The starting design was an antibody Fv modelled against small ribosomal subunit protein eS12 of Trypanosoma brucei brucei. Its heavy chain (HC) lay across a target strand and the adjoining helices and loops, while its light chain (LC) rested on another helix.

Target sequence: AEETSLVADKVPEPAVIDAVADAMPDSLEDALRIVLMKARETNGLICGLSEVTRALDRRTAHLCVLADDCEDEEYKKLVTALAKQNNIDLVSMDEREKLAQWAGLTRMAADGSVRKTLKCSCLAVRDFGERTKALDYLLSQLQ

Starting design: VH: QVQLVQSGAEVKKPGSSVKVSCKASGGKFDLVFYHWVRQAPGQGLEWIGRIYLSNGNTNYNQKFKGRATITADKSTSTAYMELSSLRSEDTAVYYCARTRLTGSTFPAYWGQGTLVTVSS VL: QIQLTQSPSSLSASVGDRVTITCSASSSVSSMYWYQQKPGKAPKAWIYYTDMLESGVPSRFSGSGSGTDYTLTISSLQPEDFATYYCQQYSNGVLTFGGGTKVEIK

Structure prediction before any mutation:
Amino acid sequence: AEETSLVADKVPEPAVIDAVADAMPDSLEDALRIVLMKARETNGLICGLSEVTRALDRRTAHLCVLADDCEDEEYKKLVTALAKQNNIDLVSMDEREKLAQWAGLTRMAADGSVRKTLKCSCLAVRDFGERTKALDYLLSQLQ
Amino acid sequence: QVQLVQSGAEVKKPGSSVKVSCKASGGKFDLVFYHWVRQAPGQGLEWIGRIYLSNGNTNYNQKFKGRATITADKSTSTAYMELSSLRSEDTAVYYCARTRLTGSTFPAYWGQGTLVTVSS
Amino acid sequence: QIQLTQSPSSLSASVGDRVTITCSASSSVSSMYWYQQKPGKAPKAWIYYTDMLESGVPSRFSGSGSGTDYTLTISSLQPEDFATYYCQQYSNGVLTFGGGTKVEIK
């Protein structure tokens, strides 16, 4: 089952990020991962089925990421149509769990134990944060 | 533009194996599936299987599980399909097809096809 | 595994005719995909998500349907539309194709 509204629980500590980390990505997947992690650092990710569709409709998103293993084909169709209609870049990747991991989505039980990394069918990016070689590469491949 | 160029036609004996290659041009595309589909003369399309280029994960039509092996080399943007224990009914044009970076897992870009003839 | 039955298997039509091709699934599917194939050529992606046209596909083409019954319609047949059309579904990591519908000149 999919979570309809997810928010990243944690922001990485910024002290370990330096200029050496802005290298050319090894792959398109690596570029996407880096872009999403950088957007997360500035609270630039939009999660949740309704929130993503609203962001696409209002054109506040600059990029949308959709997991291919999302079981809700009608939702995937809606996101695809909205992105196309509003000229918003859409990229697909294979797994909801992987997407959630990159977005830092975790769920904690009331007793403090870690339940599971949640599944994330779709993300939108409203703010990329730091400009990186990964971002430049990703956008060049989507045009 | 994505272009898929497949290896040339092959003539094989029953019981042997064939390995067809499919090379993509146009950037690094590791967020895609490669599908293999065959078409026997005068017949329709038959899905063999797929591979996700990034991690090599495969899924096969059960009809071909055990005989078909799909692999990829992402450094050269090349996918491969090997079919073993060939029979005369394996005579077909074998297509590779790749998904778009956007949208679902459906095969959007198709190679030119590779005719494999198994003569007994 | 879901089976797709296309109807008719072939048809003859004149330029300007309205043509409807059906694709019936053995059990309910969420979406249908369509391909056009001309003799000696690879298939081309034509319609995705049931009714969304691929780039470059003329607006005379449309798709519709839900559940087990899907259609591809050509509102006014043109000479370049004579081809074989295949439907395709995806579920549980498995793709299947219909048997095809050949559209020929009358």

All structures and binding changes came from a prediction model and its scoring of the interface, not from experiments. Numbering is sequential along each chain, and residues without an HC or LC prefix belong to the target.

HC D30 and HC L31 met the start of a helix at L28 and E29, HC Y52 and HC N55 contacted D94, and HC L101 paired its backbone with strand residue S92. LC Y49, LC D51 and LC M52 gathered around K77. This design was the first reference, and each mutant was built on the reference of the time and compared with it.

## Mutant 1

HC L31Y, HC S104T and LC S30R replaced a leucine against L28 and E29, a serine grazing D68 and a serine against E73. The mutant was predicted to bind far worse. It could not be placed reliably, so no contact explained the loss.

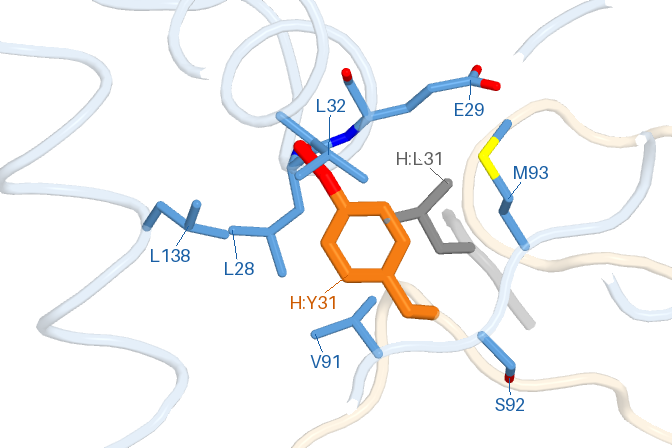
HC L31Y near L28, E29, V91 and M93, with the old side chain gray, the new one orange and target residues blue. Only one of the repeated predictions is pictured each time, with dashes for its possible hydrogen bonds; the text follows the consensus of the predictions, so the two can differ.

## Mutant 2

HC L31I, HC Y52F and HC T102D altered residues resting on L28 and E29, on D94, and on L90, respectively. Expected to be a stronger binder, this mutant became the reference. HC I31 additionally reached V91 and M93, HC F52 also met M93, and HC D102 only brushed the strand. Fuller hydrophobic packing probably helped, although no mutation was isolated.

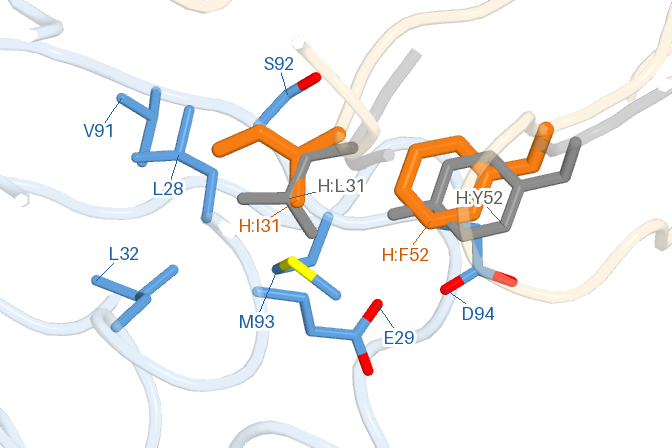
HC L31I and HC Y52F with L28, E29, V91, M93 and D94.

## Mutant 3

HC D30W removed an aspartate hydrogen-bonded to S27 and the backbone of L28 and E29. By the model, binding became far less likely, and no dependable pose emerged. A bulky indole presumably could not replace a small hydrogen-bond acceptor at the start of the helix.

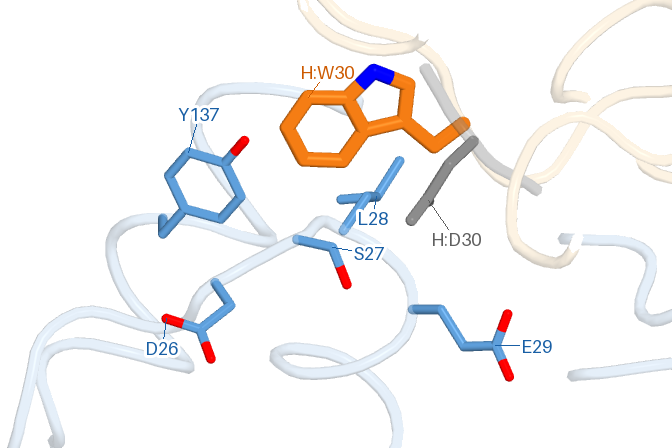
HC D30W beside S27, L28 and E29.

## Mutant 4

HC K28D, HC S54N and LC S30I changed a lysine skimming Y137, a serine hydrogen-bonded to E29 and the serine against E73. The combination was far inferior by the score. Its placement was uncertain, leaving the cause unresolved.

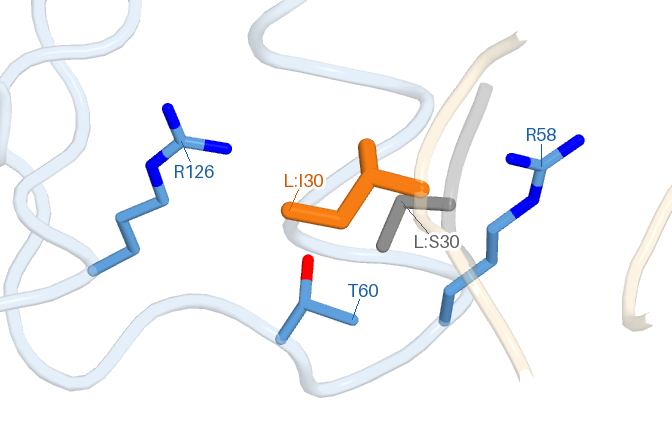
LC S30I near R58, T60 and R126, with the old binder laid onto the new pose.

## Mutant 5

LC S30K lengthened the side chain lying against E73. Predicted binding was essentially unchanged, and the reference was kept. The lysine touched E73 and E74 without forming a salt bridge, which may explain why the complementary charge brought no gain.

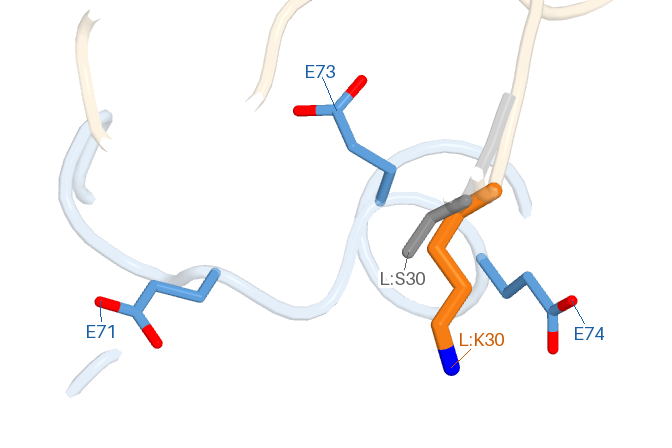
LC S30K with E71, E73 and E74.

## Mutant 6

HC F29Q, HC D102M and LC Y90G replaced a ring against Q141, an aspartate brushing L90 and V91, and a tyrosine hydrogen-bonded to D68. Together they were predicted to destabilize the complex severely. Without a trustworthy structure, their effects could not be traced.

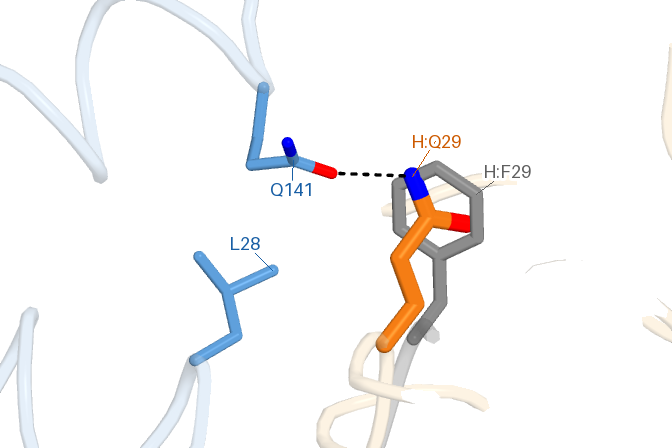
HC F29Q beside L28 and Q141.

## Mutant 7

HC I31R, HC S54V and LC Y90K changed the isoleucine among L28, E29, V91 and M93 and the hydrogen-bond partners of E29 and D68. The mutant was about as likely to bind, by the model, and was not retained. In a shifted pose, HC R31 bonded to the backbone of L90 and Q141, HC V54 lay against L28 and E29, and LC K90 formed a salt bridge with D68. These contacts may have offset hydrogen bonds lost by HC D30.

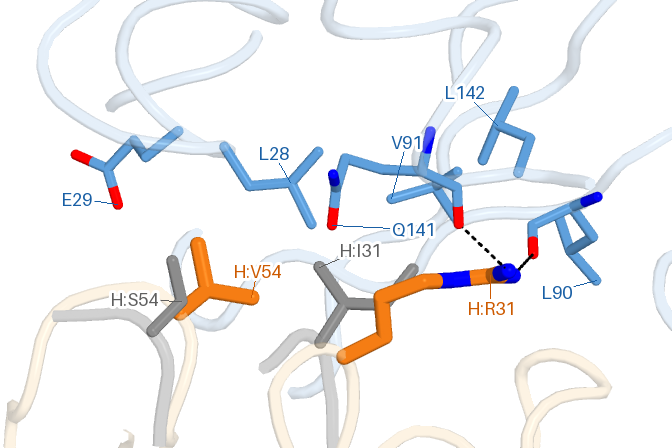
HC I31R and HC S54V near L28, E29, L90 and Q141, with the old binder laid onto the new pose.

## Mutant 8

HC N57R replaced an asparagine that scarcely reached D94 and E95. The mutant was predicted to bind better and became the reference. The arginine formed salt bridges with both residues, suggesting that its length and positive charge suited this acidic loop.

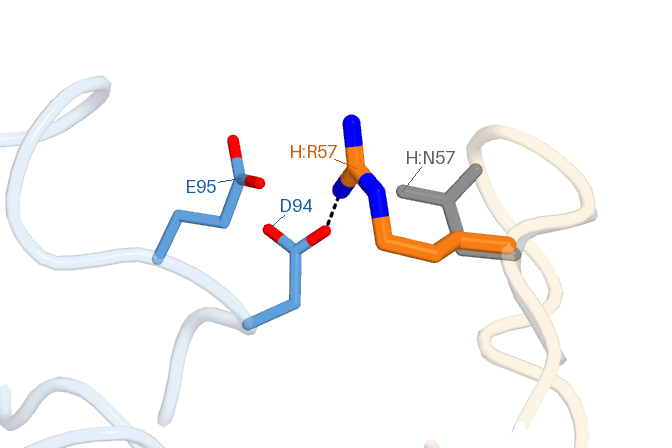
HC N57R with D94 and E95.

## Mutant 9

HC I31L altered the residue among L28, E29, V91 and M93, while HC T105A and LC S31A removed hydroxyls bonded to D68 and E73. A much weaker binder was expected. The leucine missed V91, and both alanines made only glancing contact, so looser packing and lost hydrogen bonds may both have contributed.

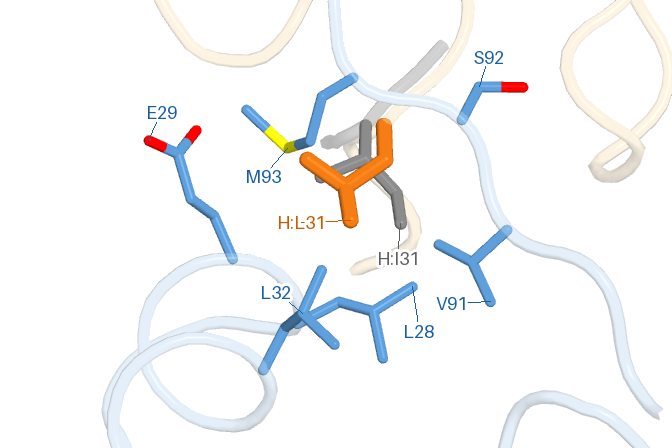
HC I31L among L28, E29, V91 and M93.

## Mutant 10

HC F52Y, HC L101P and HC T105P changed the ring on M93 and D94, the leucine on L28, V91 and L142, and the threonine bonded to D68. By the score, the result was greatly inferior. HC Y52 bonded to the D94 backbone but left M93, HC P101 lost V91, and HC P105 hardly reached D68. New backbone bonds to S92 apparently could not compensate.

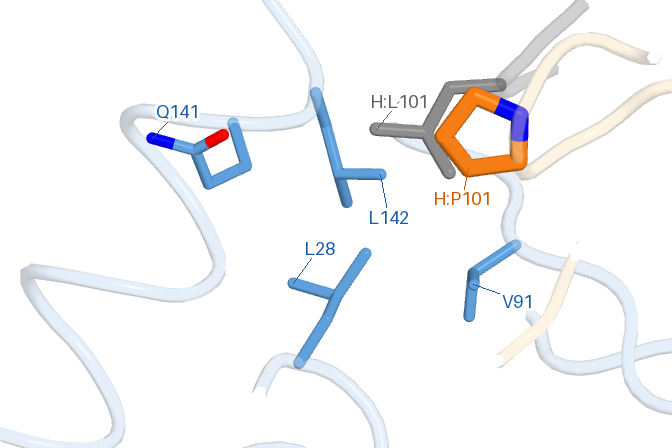
HC L101P with L28, V91, Q141 and L142.

## Mutant 11

HC F52S and HC R57Y replaced the ring on M93 and D94 and the arginine paired with D94 and E95. The model made this mutant far less likely to bind. HC S52 hydrogen-bonded to D94 and K98, while HC Y57 merely grazed E95, probably a poor exchange for nonpolar packing and salt bridges.

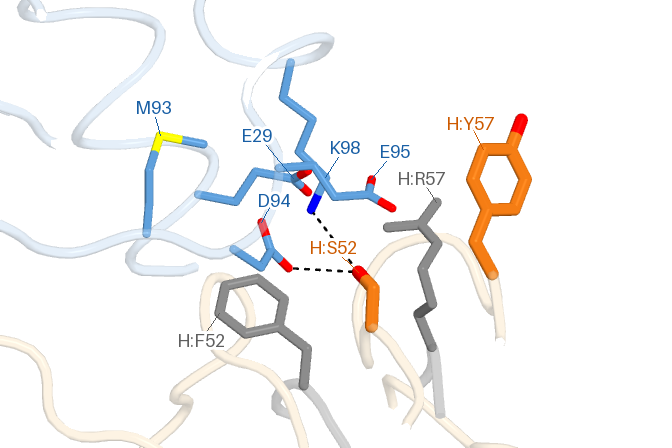
HC F52S and HC R57Y near M93, D94, E95 and K98.

## Mutant 12

HC D102S exchanged the aspartate that lightly touched L90 and V91. The complex was predicted to be about equally stable, and the reference stood. The serine settled against L90, and the loop's backbone pairing moved from L90 to S92, suggesting that the charge here was dispensable.

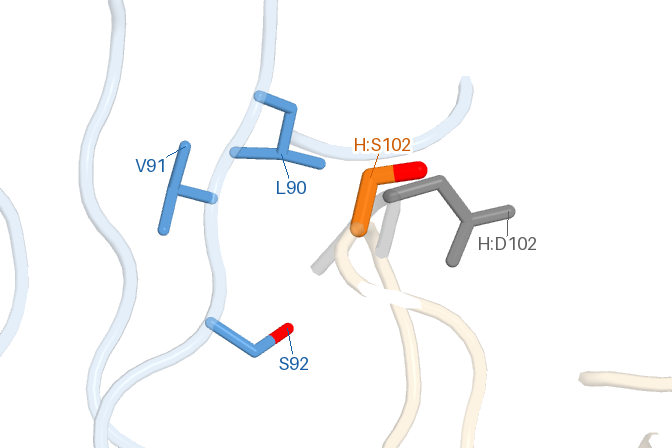
HC D102S beside L90, V91 and S92.

## Mutant 13

HC D30N neutralized the aspartate that bonded to S27 and the backbone of L28 and E29, close to the negative E29 side chain. Predicted binding was far worse. The asparagine kept those hydrogen bonds, so its contacts did not explain the drop, although some LC bonds were lost elsewhere. One possibility is that the partially positive amino end of the helix favored a negative charge.

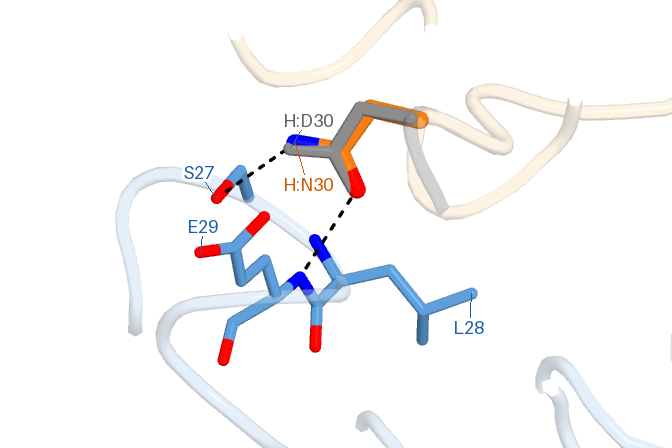
HC D30N with S27, L28 and E29.

## Mutant 14

HC L101V shortened the leucine on L28, V91 and L142, and LC Y49E replaced the ring along K76, K77 and T80. The mutant was expected to be a weaker binder. The valine kept only L28, and the glutamate only T80, with no salt bridge to either lysine. Reduced packing was the likely cause.

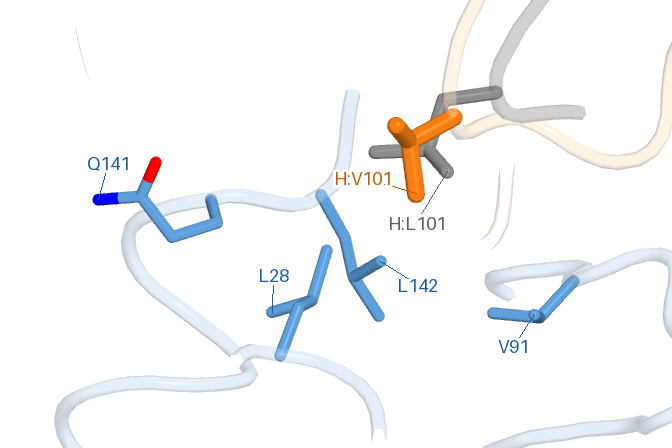
HC L101V near L28, V91 and L142.

## Mutant 15

HC D30K, HC R50H and HC D102M changed the aspartate bonded at the start of the helix, an arginine paired with D68, and the aspartate skimming L90 and V91. The set was predicted to destabilize the complex greatly and gave no reliable pose. Charge reversal at HC position 30 was a plausible contributor, given mutant 13.

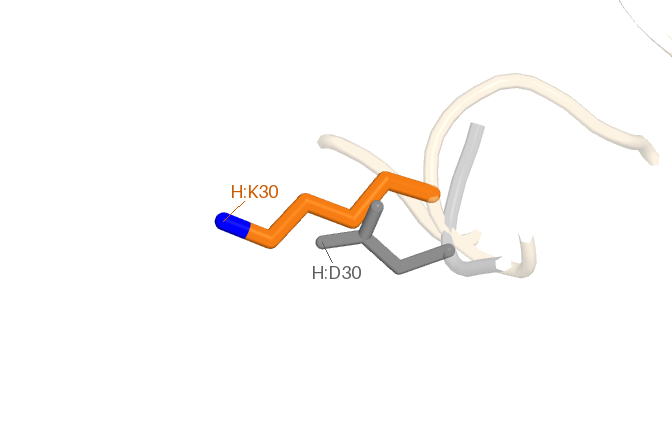
HC D30K, with the old binder laid onto the new pose and no target residue close enough to draw.

## Mutant 16

HC K28R changed a lysine contacting P25 through L28 and Y137, and HC F52I removed the ring on M93 and D94. This pair was predicted to bind much worse. HC R28 hydrogen-bonded to Y137 and the backbone of P25 and D26, but HC I52 lost M93 and scarcely met D94. As in mutants 10 and 11, leaving M93 may have mattered.

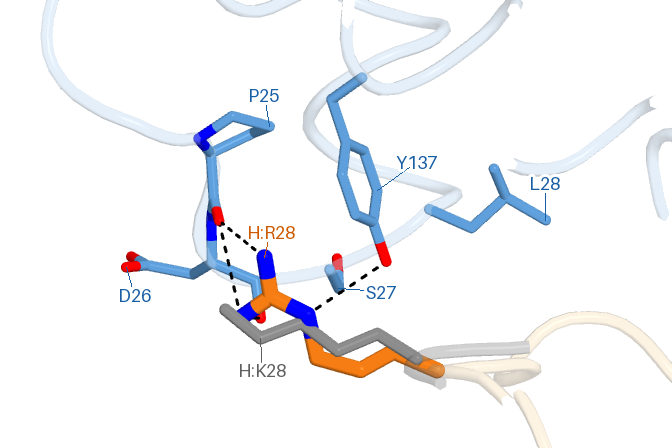
HC K28R with P25, D26, S27 and Y137.

## Mutant 17

HC F29I replaced a ring against L28 and Q141, and LC S31N a serine hydrogen-bonded to E73. Superior by the score, the mutant became the reference. HC I29 kept only L28, LC N31 lightly touched E73, E74 and K77, and LC Y90 came to rest on E73. These contacts offered no clear reason for the gain.

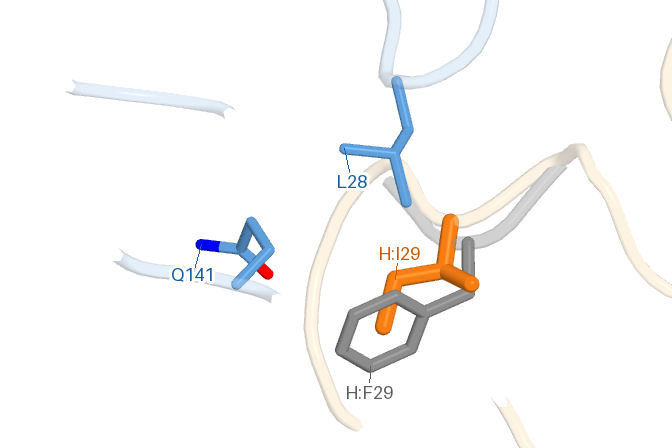
HC F29I beside L28 and Q141.

## Mutant 18

HC R50Y and HC G103T replaced the arginine paired with D68 and a glycine whose backbone bonded to that of L90. An equally strong binder, or nearly so, was expected, and neither mutation was kept. HC Y50 made no persistent contact, and HC T103 grazed T80 and S92. Renewed backbone pairing between HC L101 and S92 may have compensated.

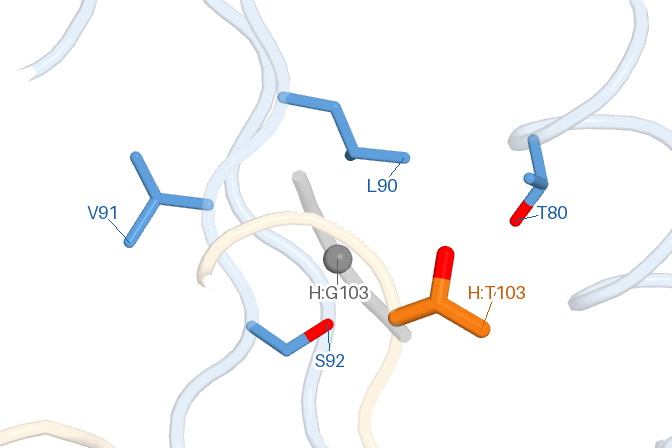
HC G103T near T80, L90, V91 and S92.

## Mutant 19

HC I29L changed the isoleucine on L28, and LC N92S a residue without lasting target contact. The mutant was slightly less likely to bind, by the model. HC L29 only skimmed L28 and Q141, and LC S92 remained unengaged, so looser packing on L28 possibly accounted for the small loss.

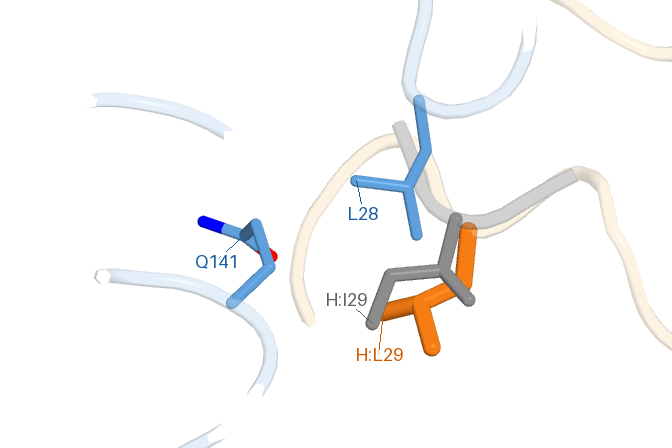
HC I29L beside L28 and Q141.

## The final design

Mutant 17 was the best of the series and was predicted to bind far better than the starting design. It carried HC F29I, HC L31I, HC Y52F, HC N57R, HC T102D and LC S31N.

Final design: VH: QVQLVQSGAEVKKPGSSVKVSCKASGGKIDIVFYHWVRQAPGQGLEWIGRIFLSNGRTNYNQKFKGRATITADKSTSTAYMELSSLRSEDTAVYYCARTRLDGSTFPAYWGQGTLVTVSS VL: QIQLTQSPSSLSASVGDRVTITCSASSSVSNMYWYQQKPGKAPKAWIYYTDMLESGVPSRFSGSGSGTDYTLTISSLQPEDFATYYCQQYSNGVLTFGGGTKVEIK

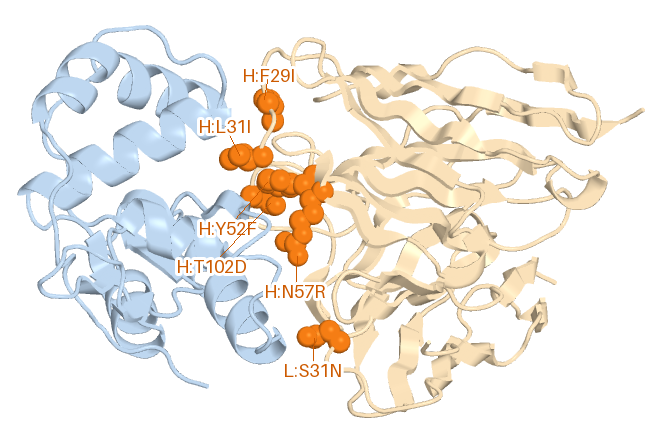
The final complex, with the target pale blue, the binder pale orange and side chains that differ from the start as orange spheres.

The predictions favored a hydrophobic center flanked by well-placed charges. Single mutations gave the clearest support to aspartate at HC 30, against the start of the L28 helix, and arginine at HC 57, reaching D94 and E95. Combined mutations pointed to isoleucine at HC 29 and HC 31, phenylalanine at HC 52 and leucine at HC 101, together covering L28, V91, M93 and L142. They also supported keeping the hydroxyl of HC T105 at D68 and the ring of LC Y49 along K76, K77 and T80.

LC 30 tolerated lysine and HC 102 serine, while changes at HC 50 and HC 103 were neutral together. Arginine at HC 31 was accommodated alongside other mutations in a shifted pose. The predictions argued against replacing HC D30, even with asparagine, and against combinations that gave up packing at HC 52, HC 101 or LC 49, even where new hydrogen bonds formed.